# Antibody Fv design against a bacterial endonuclease

The starting design is an antibody Fv set against a bacterial endonuclease, or possibly one domain of it. All structures and outcomes here are computed predictions, and none has been tested experimentally.

Target sequence: MIHVYAIKSLNRNYIYVGMTDELERRLDQHQNGYEKTTRPYRPFKLIYTELHQGRKSARAQEKYLKSAAGFNYDCRIQ

Starting design: VH: QVQLQQSGAELMNPGASVKISCKSTGYPFTRLIFEWVKQRPGHGLEWMGEIIPALNKANHNEKFKGKAIFTADASSNTAYMELSSLTSEDSAVYYCARQSNENGVPLAYWGQGTLVTVSA VL: DVLMTQTPLSLPVSLGDQASISCRSSQTLLYSGGINLLEWYLQKPGQSPKLLIYKASNRFSGVPDRVSGSGSGTDFTLKISRVEAEDLGVYYCFQSSQLPYTFGGGTKLEIK

The predicted pose of the binder on its target:
Amino acid sequence: MIHVYAIKSLNRNYIYVGMTDELERRLDQHQNGYEKTTRPYRPFKLIYTELHQGRKSARAQEKYLKSAAGFNYDCRIQ
Amino acid sequence: QVQLQQSGAELMNPGASVKISCKSTGYPFTRLIFEWVKQRPGHGLEWMGEIIPALNKANHNEKFKGKAIFTADASSNTAYMELSSLTSEDSAVYYCARQSNENGVPLAYWGQGTLVTVSA
Amino acid sequence: DVLMTQTPLSLPVSLGDQASISCRSSQTLLYSGGINLLEWYLQKPGQSPKLLIYKASNRFSGVPDRVSGSGSGTDFTLKISRVEAEDLGVYYCFQSSQLPYTFGGGTKLEIK
């Protein structure tokens, strides 16, 4: 099972979209600053998640949410 | 200047549906999350759910899943809530609200409210 | 769901009194970075709610400094040092730590 998720900065209007098979561990990585892209915007709150059976489905949804079709320019920061 | 303008009061028959609008100005619409809050007469505030326009996804209070649908139209800077299968329990003032501009604090700015009255 | 319990339900005061309102959550609202995801709102009669205090202790723009918030974790307090007529209405606490987000039941501040 793969999670497609969104986290929101508690201090800025910033949303990051990702995918992972280990949501709790991945969220801890964001909170602890291990992810360079999101490090400046810590701390975070999980605001959205959905489950996918496999990586192909999850990656398609992740790309959709990141792309111009599901986006604002703040979500483009990787 | 921040402004959330809601659609006007509605008098509805039981079983009908109603769609309430919330037009946002004064800050980029897709940078925000919009919340919906119910207040029955003489009662407190109840969080119904939210629309995340950047994702075109909603989170629901489970109590309102199946009752309320949240959508957003970025081209008109408008969030919507549709209530279905109306009963007297749905008679209330409904507020839209959104986060603060730069720091994301929830429910910082509120619409004027929309009174929905469902005849018995 | 996170249960938010406000006390008292009604708080009659004279103008110039100090007022204190309690909000207790069934789960911690303390988040990463030392942030408590707790807000306070005032709803005056016939008006929409207005934000007063965010992240437990920060005054929102335009809120007078006689209104203050404190607390952490599960226990939070709103204080008004000298009640004025514009402070009357119903106060709500609110948590956004966990979905679904929840309000307290409200505290009516009124003239005795």

Heavy-chain residues carry the prefix H:, light-chain residues carry L:, and unprefixed residues belong to the target. Numbering is sequential along each chain.

The Fv sits over the target's K8, the loop from L10 to N13, and the strand running through K45 and Y48. On the light-chain side, L:Y31, L:I35 and L:L37 gather around L10, while L:S96 and L:Y101 hydrogen-bond to K45. CDR-H2 lies against I47, Y48 and the helix residue L65, with H:K57 forming a salt bridge to E50. CDR-H3 hydrogen-bonds to N13, and CDR-H1 reaches K8, N13, N72 and Y73.

## Step 1: H:S100→D/L:I35→S

Against the target, the H:S100→D/L:I35→S variant is predicted to perform far worse than the starting design. Beforehand, H:S100 in CDR-H3 only grazes N13, while L:I35 in CDR-L1 rests against L10 and P43. The variant has no reliable placement, so its contacts cannot be read. A small polar serine would cover those nonpolar residues poorly, but the new aspartate may share the blame. Neither replacement is kept.

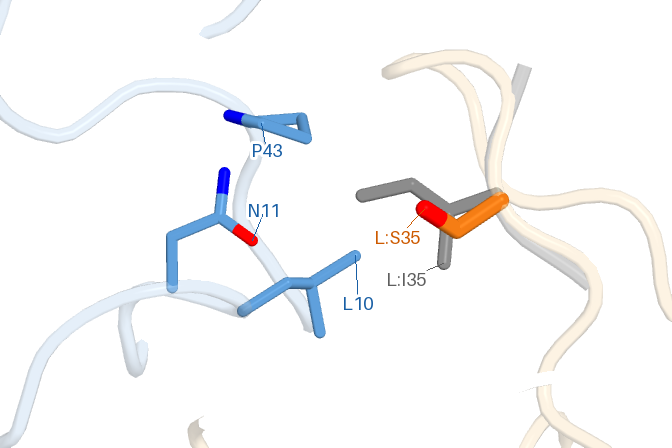
L:I35→S laid onto the earlier pose near L10, N11 and P43, with the old side chain gray, the new one orange and target residues blue. These views use one predicted model apiece and draw its polar contacts as dashes; the text counts only contacts that most of the models share.

## Step 2: L:K55→T

For L:K55→T, the predicted binding is much weaker than that of the starting design. This CDR-L2 lysine hydrogen-bonds to N11 and to the backbone of L10, and with threonine the complex cannot be modelled with confidence. Threonine can also donate a hydrogen bond, but it is probably too short to reach the loop, and it lacks the positive charge. Lysine stays.

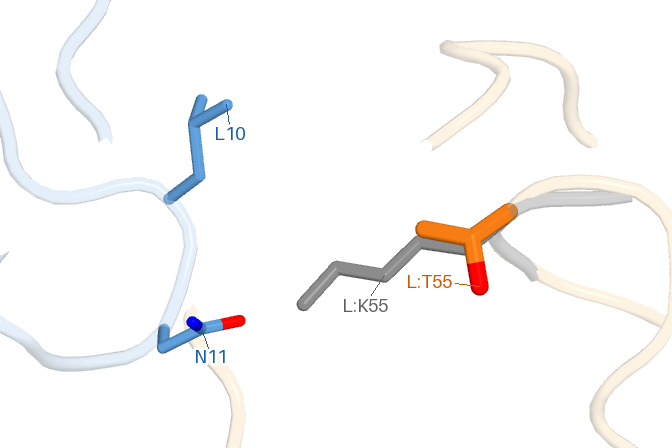
L:K55→T laid onto the earlier pose, beside L10 and N11.

## Step 3: H:G104→I/L:S96→D

The pair H:G104→I/L:S96→D is predicted to help binding. In CDR-H3, glycine offers a backbone hydrogen bond to N13, whereas isoleucine lies along L10, N11, R12 and N13. In CDR-L3, aspartate preserves the backbone hydrogen bond to K45 and adds a salt bridge with it. Elsewhere, L:Y31 gains contact with F44, H:T30 stops resting against N72, and H:N101 loses its backbone bond to N13.

Covering more of the loop and pairing with a lysine are both plausible gains, and this step cannot separate them. Both replacements carry forward in the best design so far.

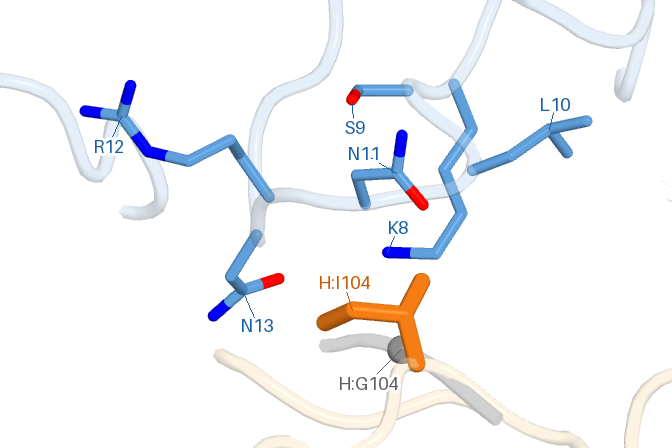
H:G104→I beside K8, S9 and the loop from L10 to N13.

## Step 4: H:T30→A

The model says H:T30→A strengthens the interface with the target. This CDR-H1 position is marginal either way, with threonine brushing F71 and alanine brushing N13. Its neighbours change more. H:R31 gains a backbone hydrogen bond to K8 and contact with I15, and H:L32 settles against N13, while H:I33 leaves K8 and L:Y31 leaves F44.

The alanine's own contact does not explain the gain, though a smaller side chain may let CDR-H1 sit differently. It joins the best design so far.

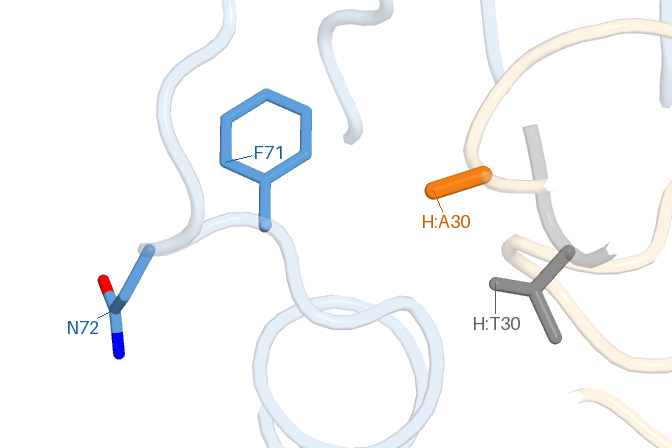
H:T30→A with F71 and N72.

## Step 5: L:Y31→D

After L:Y31→D, the modelled interface is plausibly far less stable. The CDR-L1 tyrosine lies against both L10 and K45, and the aspartate variant finds no dependable pose. An acid near K45 might seem attractive, but the position probably needs a broad surface to meet the leucine and the lysine's hydrocarbon stem. Tyrosine stays.

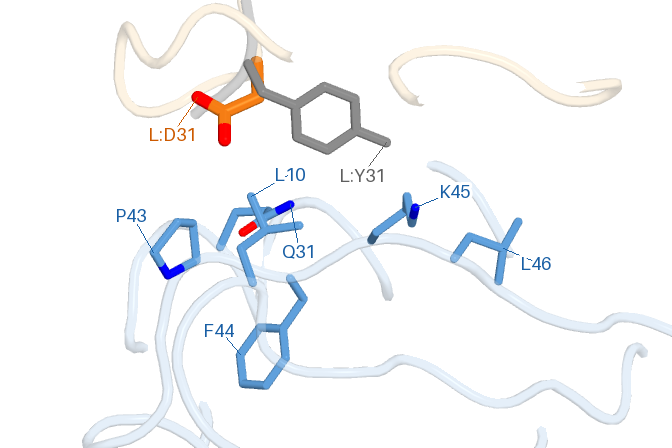
L:Y31→D laid onto the earlier pose, among L10, Q31 and P43 to L46.

## Step 6: H:I104→K

Relative to the best design so far, H:I104→K makes the predicted interaction much weaker. Isoleucine covers K8 and the loop from L10 to N13. With lysine the binding pose moves, and the new side chain meets F71 instead. H:R31 loses its contacts with K8 and I15, and H:L32 comes away from N13. A positive charge is probably unwelcome beside K8 and R12, and the branched nonpolar shape is lost too. Isoleucine stays.

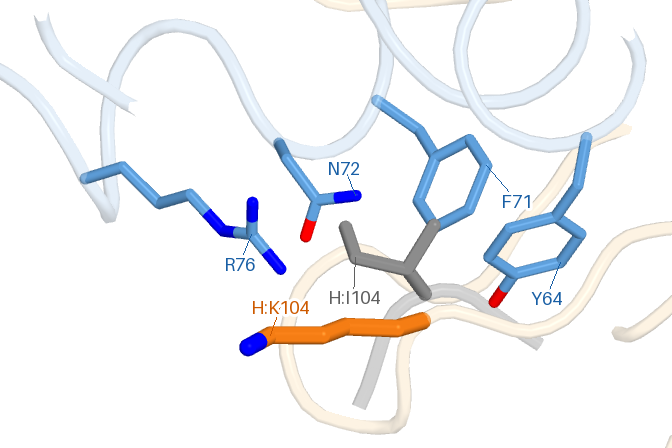
H:I104→K with the old binder laid onto the new pose, near Y64, F71, N72 and R76.

## Step 7: H:R31→H/L:S32→G

The H:R31→H/L:S32→G variant is predicted to fare far worse than the best design so far. H:R31 touches I15 and hydrogen-bonds to K8 through its own backbone and to the backbone of G70. Histidine retains I15 and meets N72, but makes neither bond. In CDR-L1, serine skims L10, Q31 and P43, and glycine skims only P43. H:L32 also loses N13 and H:I33 loses I47, while L:Y31 regains F44.

The missing hydrogen bonds are a possible cause, though glycine could also loosen CDR-L1. Neither replacement is kept.

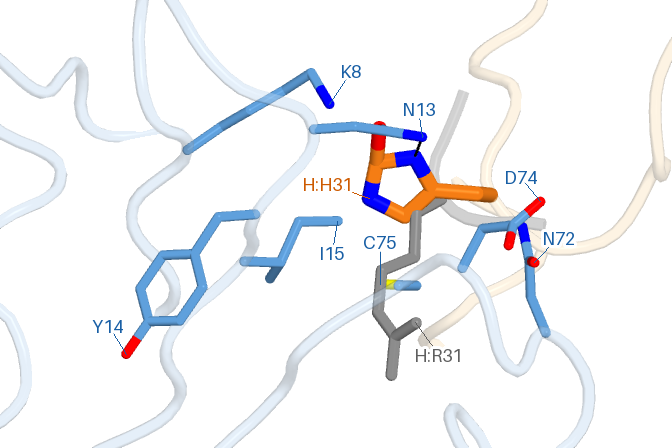
H:R31→H among K8, N13, Y14, I15, N72, D74 and C75.

## Step 8: L:Y101→N

For L:Y101→N, predicted binding is about unchanged from the best design so far. The CDR-L3 tyrosine hydrogen-bonds to K45, which the shorter asparagine hardly reaches. That bond appears dispensable, perhaps because L:D96 already engages the same lysine. With no gain from the change, tyrosine stays.

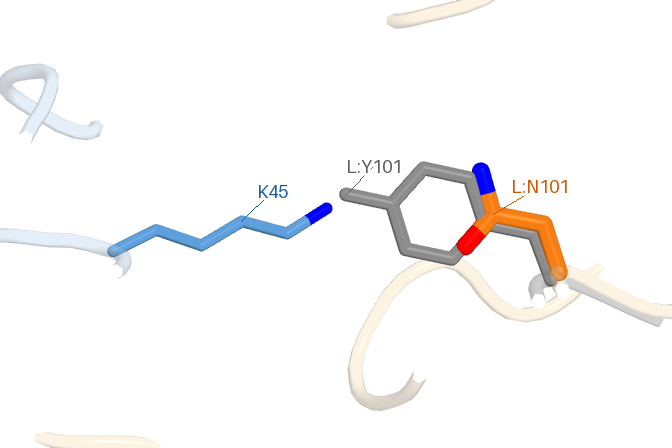
L:Y101→N beside K45.

## Step 9: H:R31→L

H:R31→L is predicted to hurt binding badly. The arginine's contacts with K8, I15 and G70 give way to a complex with no trustworthy pose. Leucine could in principle suit I15, but its side chain cannot donate a hydrogen bond. Together with the histidine variant, this suggests that the position favors arginine's long reach and charged tip. Arginine stays.

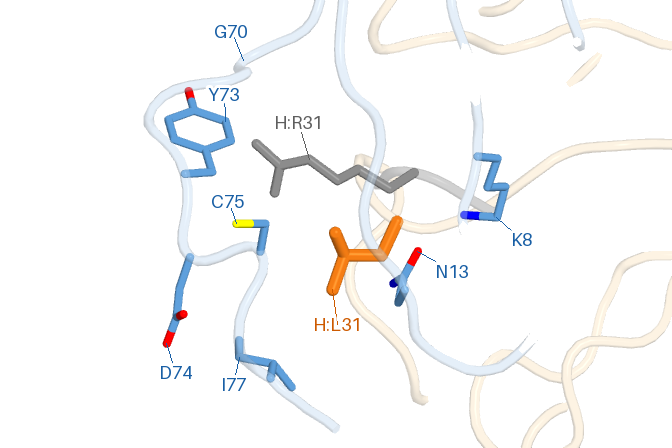
H:R31→L laid onto the earlier pose, near K8, N13, G70, Y73, D74, C75 and I77.

## Step 10: H:I104→G

According to the model, H:I104→G greatly weakens the interface. Restoring glycine gives up the coverage from L10 to N13 and leaves only a faint touch on K8. H:R31 again loses K8 and I15, and H:L32 loses N13.

Because L:D96 remains in place, this step shows that the isoleucine matters in its own right in this design. With glycine and lysine both faring poorly, uncharged bulk seems to be what suits the loop. Isoleucine stays.

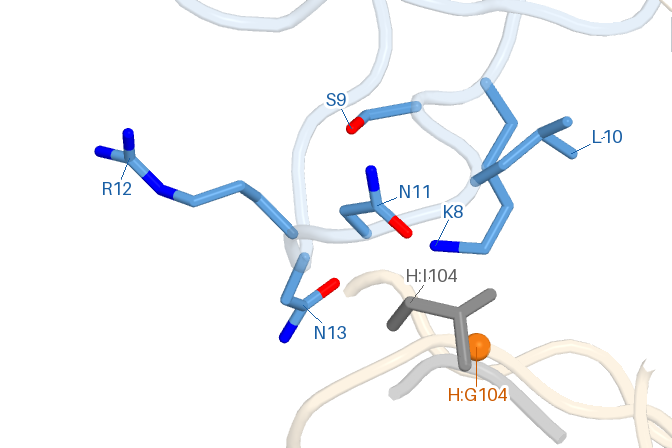
H:I104→G beside K8, S9 and the loop from L10 to N13.

## Step 11: H:K57→Y/L:Y31→I

With H:K57→Y/L:Y31→I, the computed interface is likely to be far less stable. H:K57 in CDR-H2 lies along Y48 and L65 and pairs with E50, while L:Y31 spans L10 and K45. The variant's placement is too uncertain to give new contacts. Tyrosine cannot reproduce the salt bridge, and isoleucine lacks the flat ring, so either could be responsible. Neither replacement is kept.

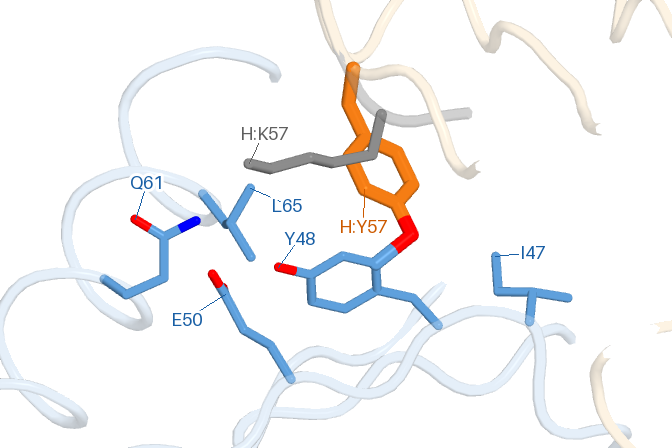
H:K57→Y among I47, Y48, E50, Q61 and L65.

## Step 12: L:S32→L/L:D96→Y

Compared with the best design so far, L:S32→L/L:D96→Y makes the predicted interaction weaker. Leucine turns the serine's glancing contacts into a firmer one with Q31. Tyrosine, however, scarcely meets K45, losing both the aspartate's salt bridge and its backbone hydrogen bond. L:Y31 gains a bond to the F44 backbone, and CDR-H1 rearranges: H:R31 trades I15 for N13, H:I33 trades I47 for K8, and H:L32 leaves N13.

Losing the hold on K45 is a reasonable explanation, but the leucine's effect is not isolated. Neither replacement is kept.

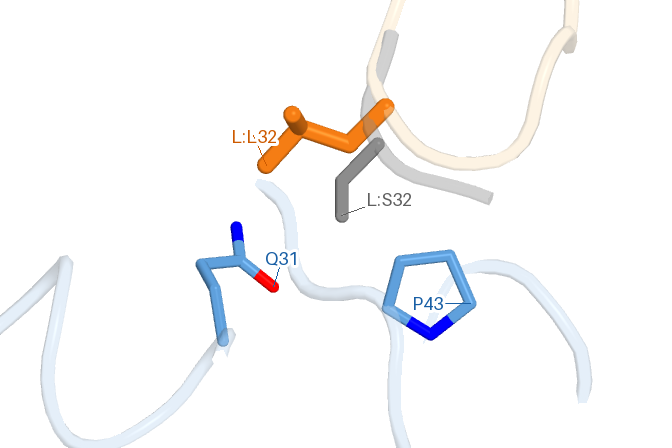
L:S32→L with Q31 and P43.

## Step 13: H:L32→T

Against the target, the H:L32→T variant is predicted to perform about on par with the best design so far. This CDR-H1 leucine rests against N13, whereas threonine has no lasting contact with the target. H:N101 now meets N13, and H:R31 bonds to it through its backbone while leaving K8 and I15. H:I33 moves from I47 to K8. Neighbours appear able to compensate, which suggests that this set of CDR-H1 contacts is exchangeable. Leucine stays.

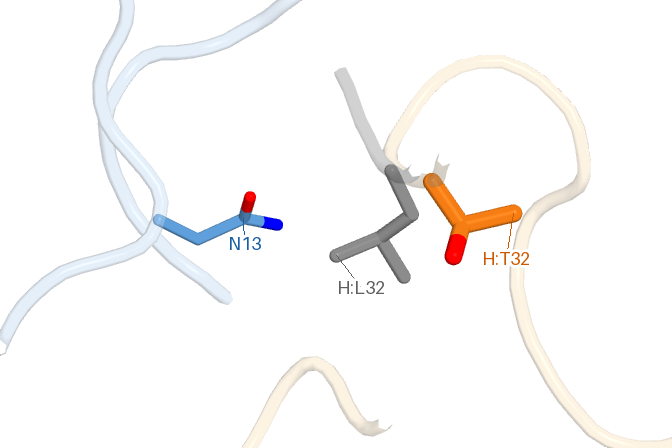
H:L32→T beside N13.

## Step 14: H:A54→P

For H:A54→P, predicted binding is weakened relative to the best design so far. The CDR-H2 alanine makes a backbone-to-backbone hydrogen bond with the helix residue A69. Proline touches I15 instead, and that bond disappears. H:R31 loses K8 and I15, H:L32 loses N13, and L:Y31 gains F44. Proline has no backbone NH and restricts the loop's shape, either of which could account for the lost bond. Alanine stays.

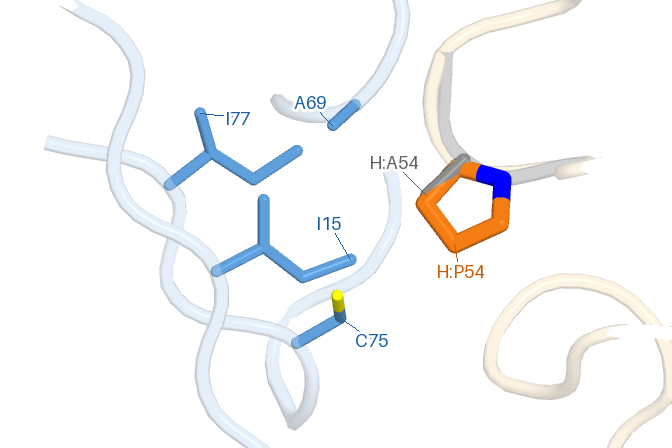
H:A54→P near I15, A69, C75 and I77.

## Step 15: H:Q99→E

H:Q99→E is predicted to help binding. The CDR-H3 glutamine makes only passing contact with K8, while glutamate forms a salt bridge with it. The two side chains are almost the same shape, so the added charge is the likely source of the gain.

H:R31 loses K8 and I15, and H:L32 loses N13. These same losses accompany several poorer variants, so they are not a reliable sign of a worse design. The glutamate is kept.

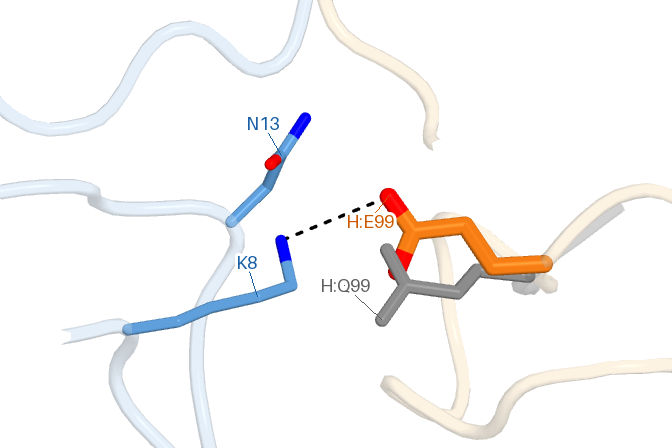
H:Q99→E with K8 and N13.

## The final design

The best design overall carries H:T30→A/H:Q99→E/H:G104→I/L:S96→D. It is predicted to bind far better than the starting design, and its interface is modelled with confidence.

Final design: VH: QVQLQQSGAELMNPGASVKISCKSTGYPFARLIFEWVKQRPGHGLEWMGEIIPALNKANHNEKFKGKAIFTADASSNTAYMELSSLTSEDSAVYYCARESNENIVPLAYWGQGTLVTVSA VL: DVLMTQTPLSLPVSLGDQASISCRSSQTLLYSGGINLLEWYLQKPGQSPKLLIYKASNRFSGVPDRVSGSGSGTDFTLKISRVEAEDLGVYYCFQDSQLPYTFGGGTKLEIK

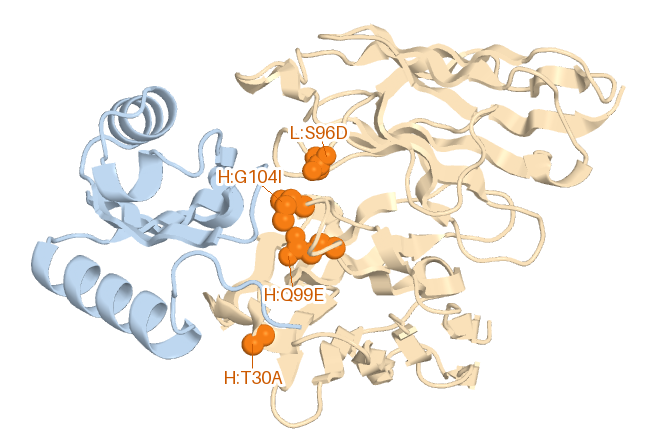
The whole final complex, with the target pale blue, the binder pale orange and the side chains that differ from the start as orange spheres.

## What this target wants from a binder

The predictions favor acidic partners for the target's lysines and uncharged bulk over the loop from L10 to N13. Glutamate at H:99 pairs with K8, and aspartate at L:96 pairs with K45, although the aspartate's benefit is never isolated. Isoleucine at H:104 covers the loop, while L:Y31, L:I35 and L:L37 surround L10 and the long L:K55 reaches its backbone.

Across the strand and helix, the modelled interface relies on nonpolar H:I52 and H:L55 against I47, Y48 and L65, with H:K57 opposite E50 and the backbone of H:A54 bonded to A69. In CDR-H1, the predictions favor a small alanine at H:30 and arginine at H:31, even though the arginine's partners vary and it finishes against C75. H:32 tolerates threonine, and L:101 tolerates asparagine.

The predictions argue against lysine or glycine at H:104, aspartate at L:31, threonine at L:55, leucine at H:31 and proline at H:54. Charge appears to help where it meets an opposite charge directly, and to hurt where it displaces a side chain covering L10.